Designing an antibody Fv against Enterovibrio acetolactate synthase

The binder covers a patch of Enterovibrio acetolactate synthase where helices, strands and loops meet. A tryptophan sits in one loop, with acidic and basic side chains spread over the surface around it.

Target sequence: MSQSHTLLINADDKPELLERLLRIVRHRGFRLTSLDMHHSDNGNAVEITLAVQSDRPVSNLQTQLDKLWDVSRVRLLPQEQQ

Starting antibody Fv: VH: EVQLQESGPSLVKPSQTLSLTCSVTGDSVSSFKWSWIRKFPGNKLEYMGYISTLGSTYYHPSLKSRISITRDTSKNQYYLQLNSVTTEDTATYYCASFSMDVWGAGTTVTVSS VL: DIVLTQSPATLSVTPGDSVSLSCRASQSVSSGLHWYQQKSHESPRLLIKYVSRLMSGIPSRFSGSGSGTDFTLSINSVETEDFGMYFCQQRKTPSPTFGGGTKLEIK

This is the structural model for those sequences.
């Protein structure tokens, strides 16, 4: 059953970060449905809101993103979060 | 604001296990990656490892056989264990955020008979 | 591990002087070099990320430059509050490593 998930990601502001993140999303079999990225911490960091769909457990994606040295936080948002 | 505070023994005998606690306030211990760093006499700093938001760990290769980093979300704390210590483990131990922009005050541990 | 060599080990100056602190890496860390200040009886304080990005609240008299293997922290017109230890750190390659430090002291 395909399910939708929203992840909040905090990371260092590096040029290649977003490309690497999106490559992991695709490689792990998740379909991107929404992406939002804002600079934070006086321009030294980014906050990325990532919406994805897959039949696979979202923990597969969370684990891979959490391993990135540039990523300080990966949080799965509740379905009724807003 | 996030605050970190180390606690634990100031003296440990050789061959024993060094156990330290970092108390986190202002955020959840499960919301970020958290690090341990130590500073030896003579001002040499060494990164020891981290615990991730999902509880997985990274350890410096030179410590991997002796180190353990764990956490307790109900107490909002994370921990350092360093087994089989020697006098070369005498240092000031710091807990810090993963990005190392927030540090605890540090706790000095002496390993001596 | 990547070795970071800082020089000089000690730098004695008068308030108002401008100084440069050197950090050299044993292999390229690209722009993945950071600077910390540590005053007596305090924990380290992050000054600069990625060579030249000043952290919020750090005075503009601090600046960083360099790339690859050679990096410099510059302090324009040293103030009395600036005396203490300065460490460079690389995070390009795990594990992060620190330099041996430069002590900035009053002449």
């Amino acid at each position: 059953m395909s399910q939708s998930h929203t992840l909040l990601i905090n990371a260092d502001d590096k040029p290649e970060l977003l490309e690497r993140l999106l490559r992991i999303v695709r490689h792990r079999g998740f379909r991107l449905t929404s992406l939002d990225m804002h600079h934070s911490d006086n321009g030294n960091a980014v906050e990325i809101t990532l919406a994805v769909q897959s039949d696979r457990p979202v923990s597969n994606l969370q684990t891979q993103l959490d391993k990135l040295w540039d990523v300080s936080r990966v949080r799965l948002l509740p379905q009724e979060q807003q | 604001e996030v605050q970190l505070q180390e606690s634990g023994p100031s003296l440990v005998k050789p061959s024993q296990t060094l156990s330290l606690t970092c108390s986190v306030t202002g955020d959840s211990v499960s919301s970020f990656k958290w690090s341990w760093i130590r500073k030896f006499p003579g001002n040499k700093l060494e990164y020891m490892g981290y615990i991730s938001t999902l509880g997985s760990t990274y350890y410096h290769p030179s410590l991997k056989s002796r180190i353990s980093i764990t956490r307790d979300t109900s107490k909002n704390q994370y921990y350092l264990q360093l087994n089989s210590v020697t006098t070369e483990d005498t240092a000031t131990y710091y807990c810090a955020s993963f990005s190392m922009d927030v540090w605890g005050a540090g706790t000095t541990v002496t390993v001596s008979s | 591990d990547i070795v970071l060599t800082q020089s000089p080990a000690t730098l004695s100056v008068t308030p108002g002087d401008s100084v440069s602190l050197s950090c050299r890496a044993s292999q390229s860390v690209s722009s993945g070099l950071h600077w910390y200040q540590q005053k007596s009886h305090e924990s380290p304080r992050l000054l600069i990320k990625y060579v030249s990005r000043l952290m919020s609240g750090i005075p503009s008299r601090f600046s960083g430059s360099g790339s690859g293997t050679d990096f410099t922290l510059s302090i324009n017109s040293v103030e009395t509050e600036d005396f203490g230890m300065y460490f460079c750190q690389q995070r390009k390659t795990p594990s992060p490593t620190f330099g041996g430090g430069t002590k900035l002291e009053i002449k």

Binder residues are marked heavy or light, and all others belong to the target. Numbering runs sequentially along each chain and follows no antibody scheme. All structures and binding changes here are computer predictions, not laboratory measurements. Each round makes one or more replacements in the current lead, the best design so far.

1. Light Tyr50, in CDR-L2, hydrogen-bonds to target Asp12 and rests against Asp12 and Lys14. What does light Y50F do? Result: Computed binding stays about level, and the starting design remains the current lead. Phenylalanine loses the hydrogen bond but still lies against both residues, suggesting that the hydroxyl adds little here.

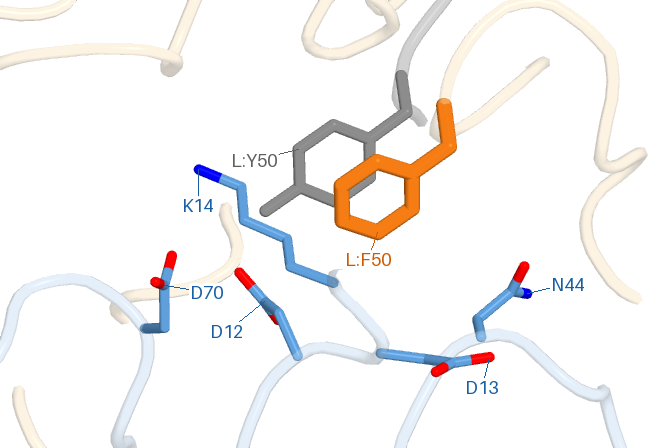
Light Y50F near target Asp12, Asp13 and Lys14, with the old side chain gray, the new one orange and target residues blue. Dashes in these pictures mark polar contacts in a single prediction; only those that persist from model to model count as bonds in the text.

2. Heavy Tyr50, in CDR-H2, is one of several rings surrounding target Trp69. How does heavy Y50R fare? Result: It is predicted to weaken binding and is dropped. No reliable pose emerges, so new contacts cannot be read, but a flexible, charged side chain is plausibly a poorer partner for the indole than an aromatic ring.

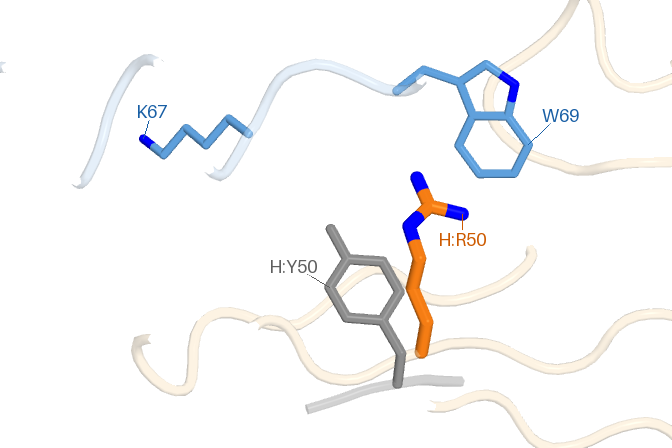
Heavy Y50R beside target Lys67 and Trp69.

3. Heavy Phe32 in CDR-H1 lies against target Ser72 and Arg73, heavy Ser52 in CDR-H2 hydrogen-bonds to Asp66, and light Ser56 in CDR-L2 grazes Asn42. What follows from heavy F32L/S52N with light S56L? Result: The modelled interaction gets weaker, and the set is discarded. The binder cannot be placed with confidence, and no single replacement can be blamed.

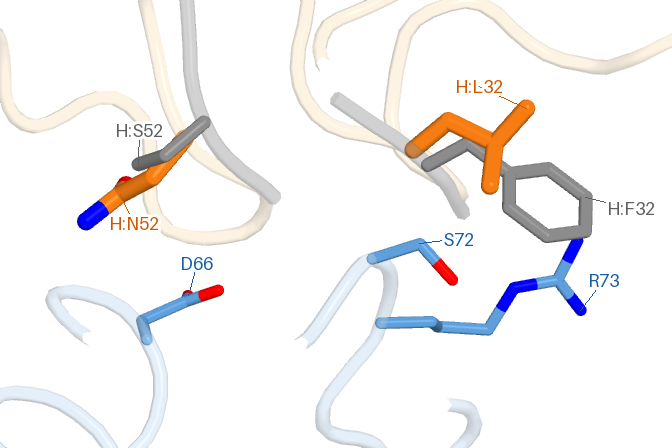
Heavy F32L/S52N with target Asp66, Ser72 and Arg73.

4. What if heavy Y50E puts an acid in place of the tyrosine lying against target Trp69? Result: Computed binding goes down, so tyrosine stays. The pose is uncertain. Since both charges fare poorly, this position probably needs a broad, uncharged surface against the tryptophan.

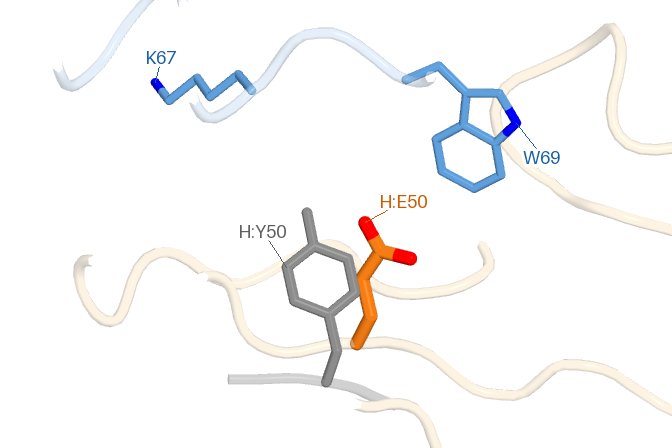
Heavy Y50E beside target Lys67 and Trp69.

5. Heavy Thr53 in CDR-H2 hydrogen-bonds to target Asp66 and touches Arg73, heavy Phe32 meets Ser72 and Arg73, and light Leu54 in CDR-L2 brushes Asn44. What comes of heavy F32Q/T53H with light L54N? Result: Predicted binding hardly moves, and none is kept. Heavy His53 contacts Arg73 and Val74 and hydrogen-bonds to the Val74 backbone, while heavy Ser56 picks up a bond to Asp66. Heavy Gln32 only skims Ser72, and light Asn54 has no lasting contact. Gains and losses may cancel.

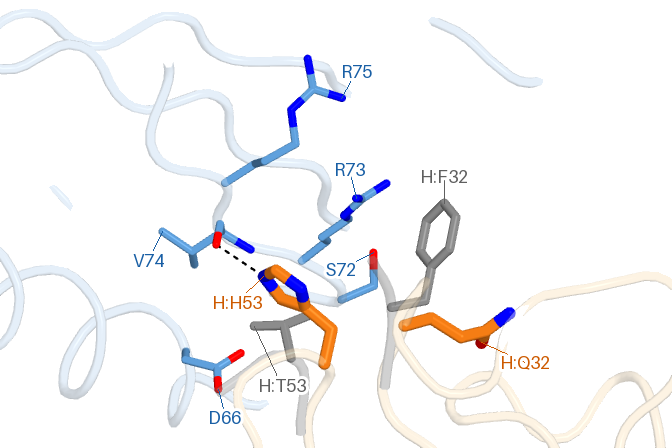
Heavy F32Q/T53H among target Asp66, Ser72, Arg73 and Val74.

6. Light Lys92, in CDR-L3, makes no consistent contact with the target. Does reversing its charge with light K92E matter? Result: The replacement is predicted to strengthen binding and enters the current lead. The glutamate forms a salt bridge with target Lys14, probably supplying attraction where two lysines would have repelled each other.

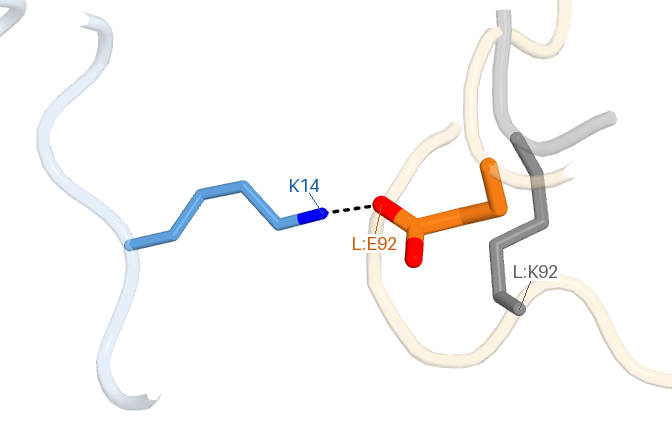
Light K92E beside target Lys14.

7. Heavy Leu54 in CDR-H2 rests on target Gln62 and Asp66, light Lys49 in the framework forms a salt bridge with Asp12, and light Met55 in CDR-L2 grazes Asn44. How does heavy L54F with light K49D/M55Q turn out? Result: The combination is expected to hurt and is set aside, with no dependable pose to inspect. An acid facing Asp12 could be repelled, or the phenylalanine could crowd the helix, but these effects are not separated.

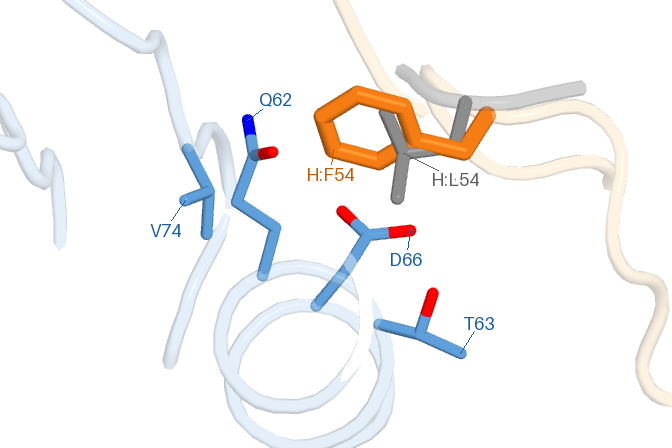
Heavy L54F near target Gln62, Thr63, Asp66 and Val74.

8. Heavy Ser52 hydrogen-bonds to target Asp66. What does heavy S52N do alone? Result: The modelled interaction weakens, and serine is retained. Asparagine keeps the bond and presses against Asp66, but heavy Leu54 loses its contact there. Although light Tyr50 gains a hydrogen bond to Asp70 and light Glu92 a salt bridge to Arg20, the larger side chain may spoil the fit of CDR-H2 against the helix.

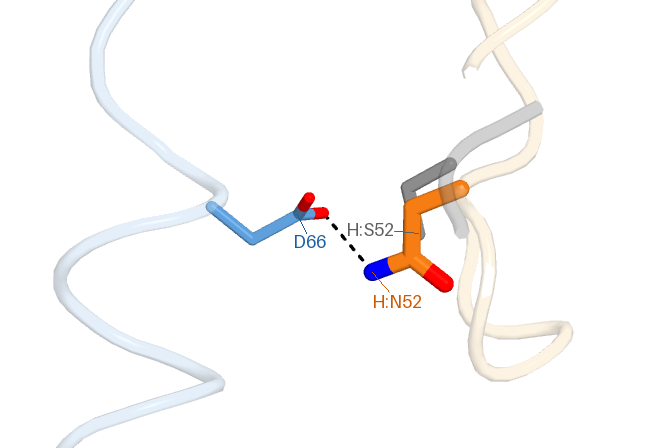
Heavy S52N beside target Asp66.

9. Heavy Tyr50 flanks target Trp69, light Ser56 skims Asn42, and light Arg91 in CDR-L3 lightly touches Asp12 and Trp69. What is the effect of heavy Y50W with light S56N/R91K? Result: Computed binding is essentially unchanged, and the current lead stands. Heavy Trp50 contacts both Trp69 and Lys67, and heavy Ser56 also reaches Lys67. Light Asn56 and light Lys91 merely brush Asn42 and Asp12, respectively. Another aromatic ring appears acceptable at heavy position 50, at least in this company.

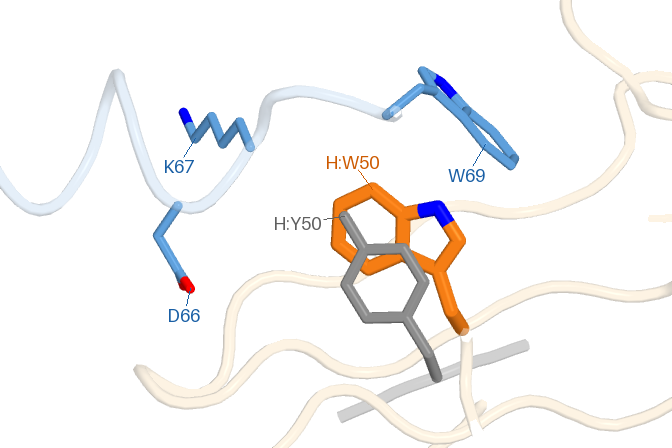
Heavy Y50W with target Asp66, Lys67 and Trp69.

10. Heavy Thr53 hydrogen-bonds to target Asp66 and leans on Arg73. What happens when heavy T53S removes its methyl group? Result: Computed binding goes up, and the serine is carried forward. It makes only glancing contact with Asp66, Arg73 and Val74, while heavy Phe32 gains contact with Asn10. A smaller residue may let the loops settle differently, but the contacts do not clearly explain the gain.

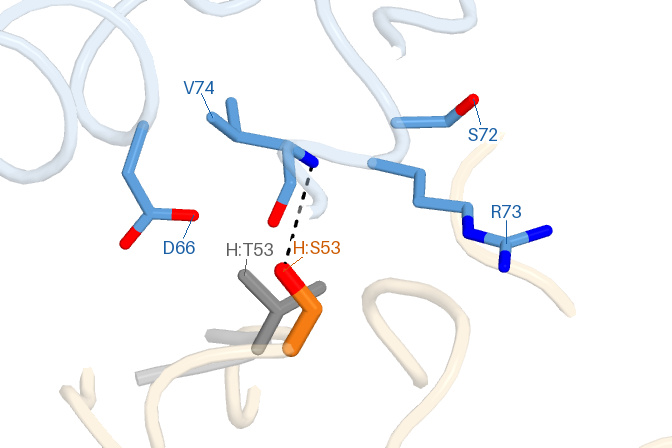
Heavy T53S among target Asp66, Ser72, Arg73 and Val74.

11. Heavy Tyr58, in CDR-H2, lies against target Trp69. How does the design respond to heavy Y58N? Result: The modelled interaction gets much weaker, and the replacement is rejected. Asparagine holds no stable contact, and heavy Phe98 in CDR-H3 loses touch with Val71 and Ser72. The tyrosine likely forms an important wall of the pocket around Trp69, which a short amide cannot supply.

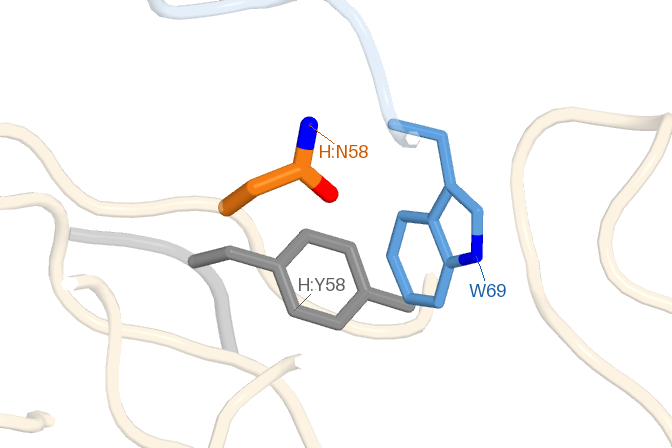
Heavy Y58N beside target Trp69.

12. Heavy Ser30, in CDR-H1, has no regular partner on the target. What does heavy S30T change? Result: Predicted binding stays much the same, and serine remains. Threonine finds no partner either, which probably explains the indifference. Heavy Phe98 loses its Val71 contact at no apparent cost.

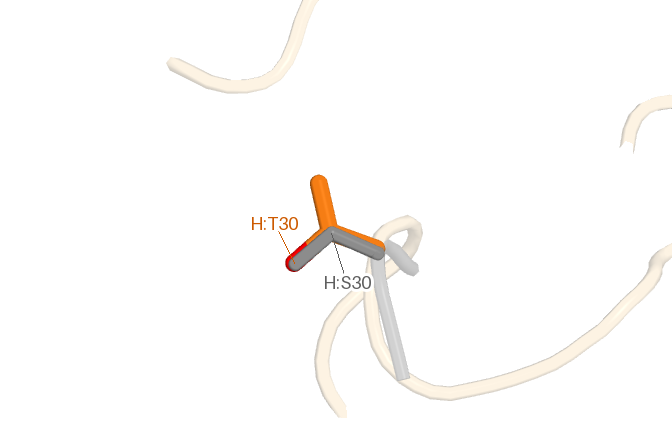
Heavy S30T, with no target residue near enough to be drawn.

13. Light Ser30, in CDR-L1, also lacks a persistent contact. What about light S30E? Result: It is expected neither to help nor to hurt, and is not adopted. The glutamate sits near the like charge of target Glu16 and forms no salt bridge, so any repulsion seems mild or offset.

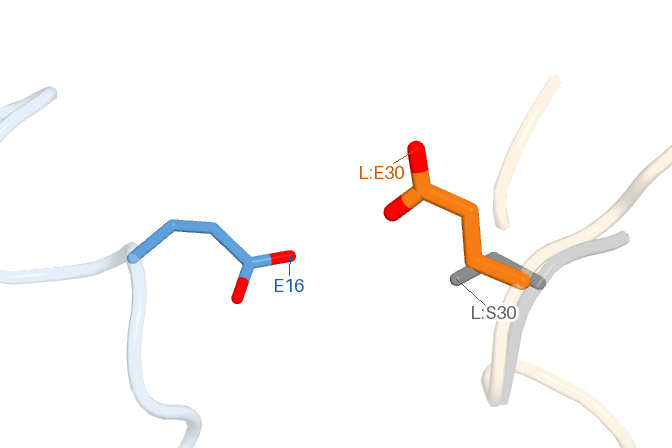
Light S30E beside target Glu16.

14. Heavy Ser56, in CDR-H2, just reaches target Asp66. What does the bulkier heavy S56F bring? Result: It is predicted to weaken binding and is left out. The ring meets Thr63, and new polar links join heavy Ser53 to Asp66, light Tyr50 to Asp70 and light Arg91 to Asp12. However, heavy Lys33 loses its packing against Ser72, as does heavy Phe98 against Val71. The bulk may disturb how the binder sits, though the contacts leave the cause open.

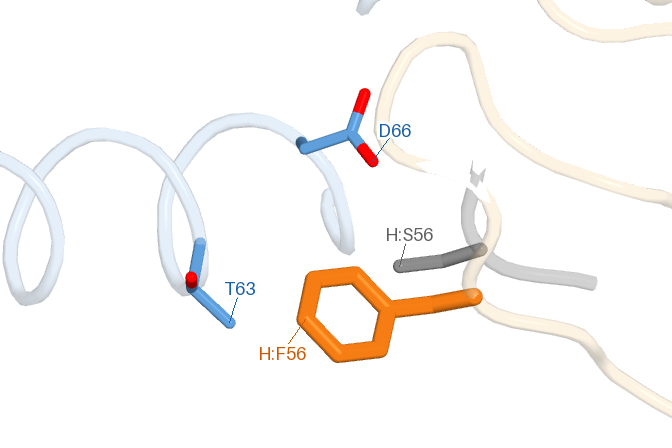
Heavy S56F near target Thr63 and Asp66.

15. Heavy Ser52 bonds to target Asp66, light Ser30 has no steady partner, and light Arg91 grazes Asp12 and Trp69. Where does heavy S52N with light S30E/R91S take the design? Result: Computed binding goes down sharply, and the current lead is unchanged. The binder shifts position. Heavy Asn52 still bonds to Asp66, light Glu30 and light Glu92 pair with Arg20, and light Ser91 and heavy Met100 touch Trp69. Meanwhile, heavy Tyr50 leaves Trp69, and heavy Phe32 leaves Asn10 and Arg73. Heavy S52N probably contributes, given round 8, but the larger drop cannot be assigned to one replacement.

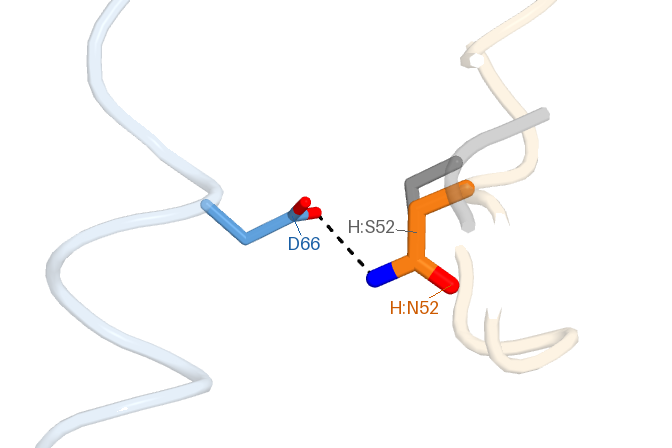
Heavy S52N shown with target Asp66.

16. Heavy Phe32 rests against target Asn10, Ser72 and Arg73, light Ser30 lacks a partner, and light Met55 brushes Asp41 and Asn44. How does heavy F32Q with light S30E/M55A perform? Result: The modelled interaction gets stronger, and all three join the current lead. Light Glu30 forms a salt bridge with Arg20 despite lying against Glu16. Light Ser31 gains a hydrogen bond to Glu16, and light Tyr50 one to Asp70. Heavy Gln32 only skims Ser72, and light Ala55 has no lasting contact. At Arg73, heavy Ser53 gains packing while heavy Ser31 loses its backbone hydrogen bond. Closer engagement of CDR-L1 may explain the gain, but light S30E alone was neutral, so credit goes to the combination.

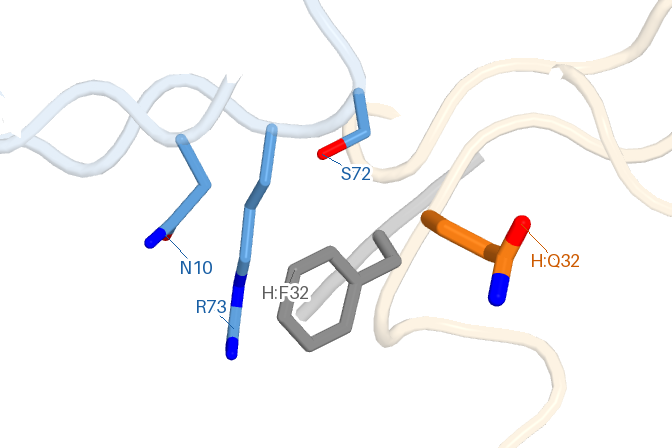
Heavy F32Q near target Asn10, Ser72 and Arg73.

17. Heavy Ser31 in CDR-H1 lightly touches target Ser72 and Arg73, heavy Ser52 bonds to Asp66, and heavy Tyr58 flanks Trp69. What does heavy S31N/S52N/Y58N do? Result: It is predicted to weaken binding greatly and is not kept. Heavy Asn31 contacts Arg73 and makes a backbone hydrogen bond to it, and heavy Asn52 holds Asp66. Yet heavy Asn58 loses Trp69, heavy Ser53 loses its packing on Arg73, and heavy Leu54 loses Asp66. Heavy S52N and Y58N were each unfavorable alone and likely drive the decline.

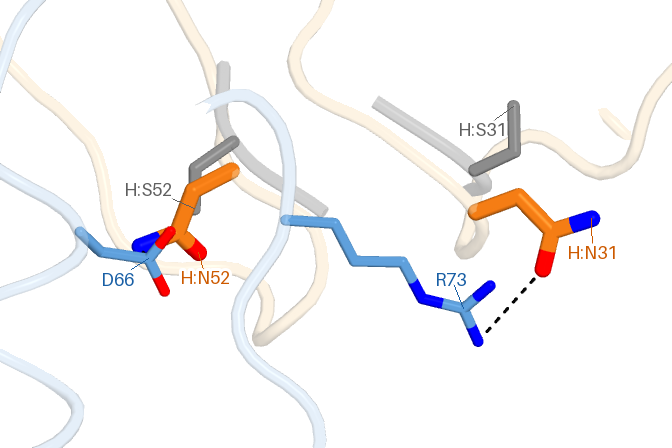
Heavy S31N/S52N with target Asp66 and Arg73.

The best design overall comes from round 16 and carries heavy F32Q/T53S and light S30E/M55A/K92E. Its computed binding is far stronger than that of the starting design, and its interface is predicted with moderate confidence.

Final sequence: VH: EVQLQESGPSLVKPSQTLSLTCSVTGDSVSSQKWSWIRKFPGNKLEYMGYISSLGSTYYHPSLKSRISITRDTSKNQYYLQLNSVTTEDTATYYCASFSMDVWGAGTTVTVSS VL: DIVLTQSPATLSVTPGDSVSLSCRASQSVESGLHWYQQKSHESPRLLIKYVSRLASGIPSRFSGSGSGTDFTLSINSVETEDFGMYFCQQRETPSPTFGGGTKLEIK

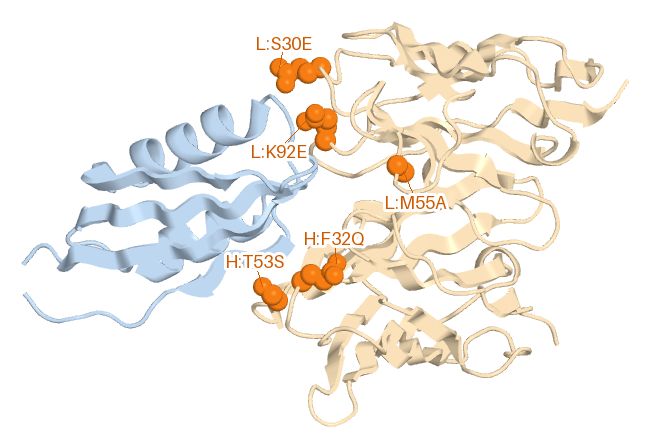
The whole final complex, with the target pale blue, the binder pale orange and side chains that differ from the start as orange spheres.

The predictions favor a binder that encloses target Trp69 in rings: heavy Tyr47, Tyr50, Tyr58 and Phe98, together with light Pro96. They support keeping heavy positions 50 and 58 aromatic. Near target Asp66, they prefer small serines at heavy positions 52 and 53, with heavy Leu54 resting on the helix. Heavy Lys33 hydrogen-bonds to the target backbone at Asp66, Leu68 and Val71 and looks central, although no round replaces it.

On the light chain, the predictions favor complementary charges. Light Glu92 pairs with target Lys14 and Arg20, and light Lys49 with Asp12. Light Glu30 also pairs with Arg20, though it appears in an improved design only alongside other replacements. Light position 50 lays a ring against Asp12 and Lys14, and its hydroxyl seems dispensable in the starting design.

The changes to avoid, all expected to hurt, are a charge at heavy position 50, asparagine at heavy 52 or 58, and a bulky ring at heavy 56. Extra polar contacts elsewhere do not reliably raise computed binding when the fit around target Trp69 and Asp66 is disturbed.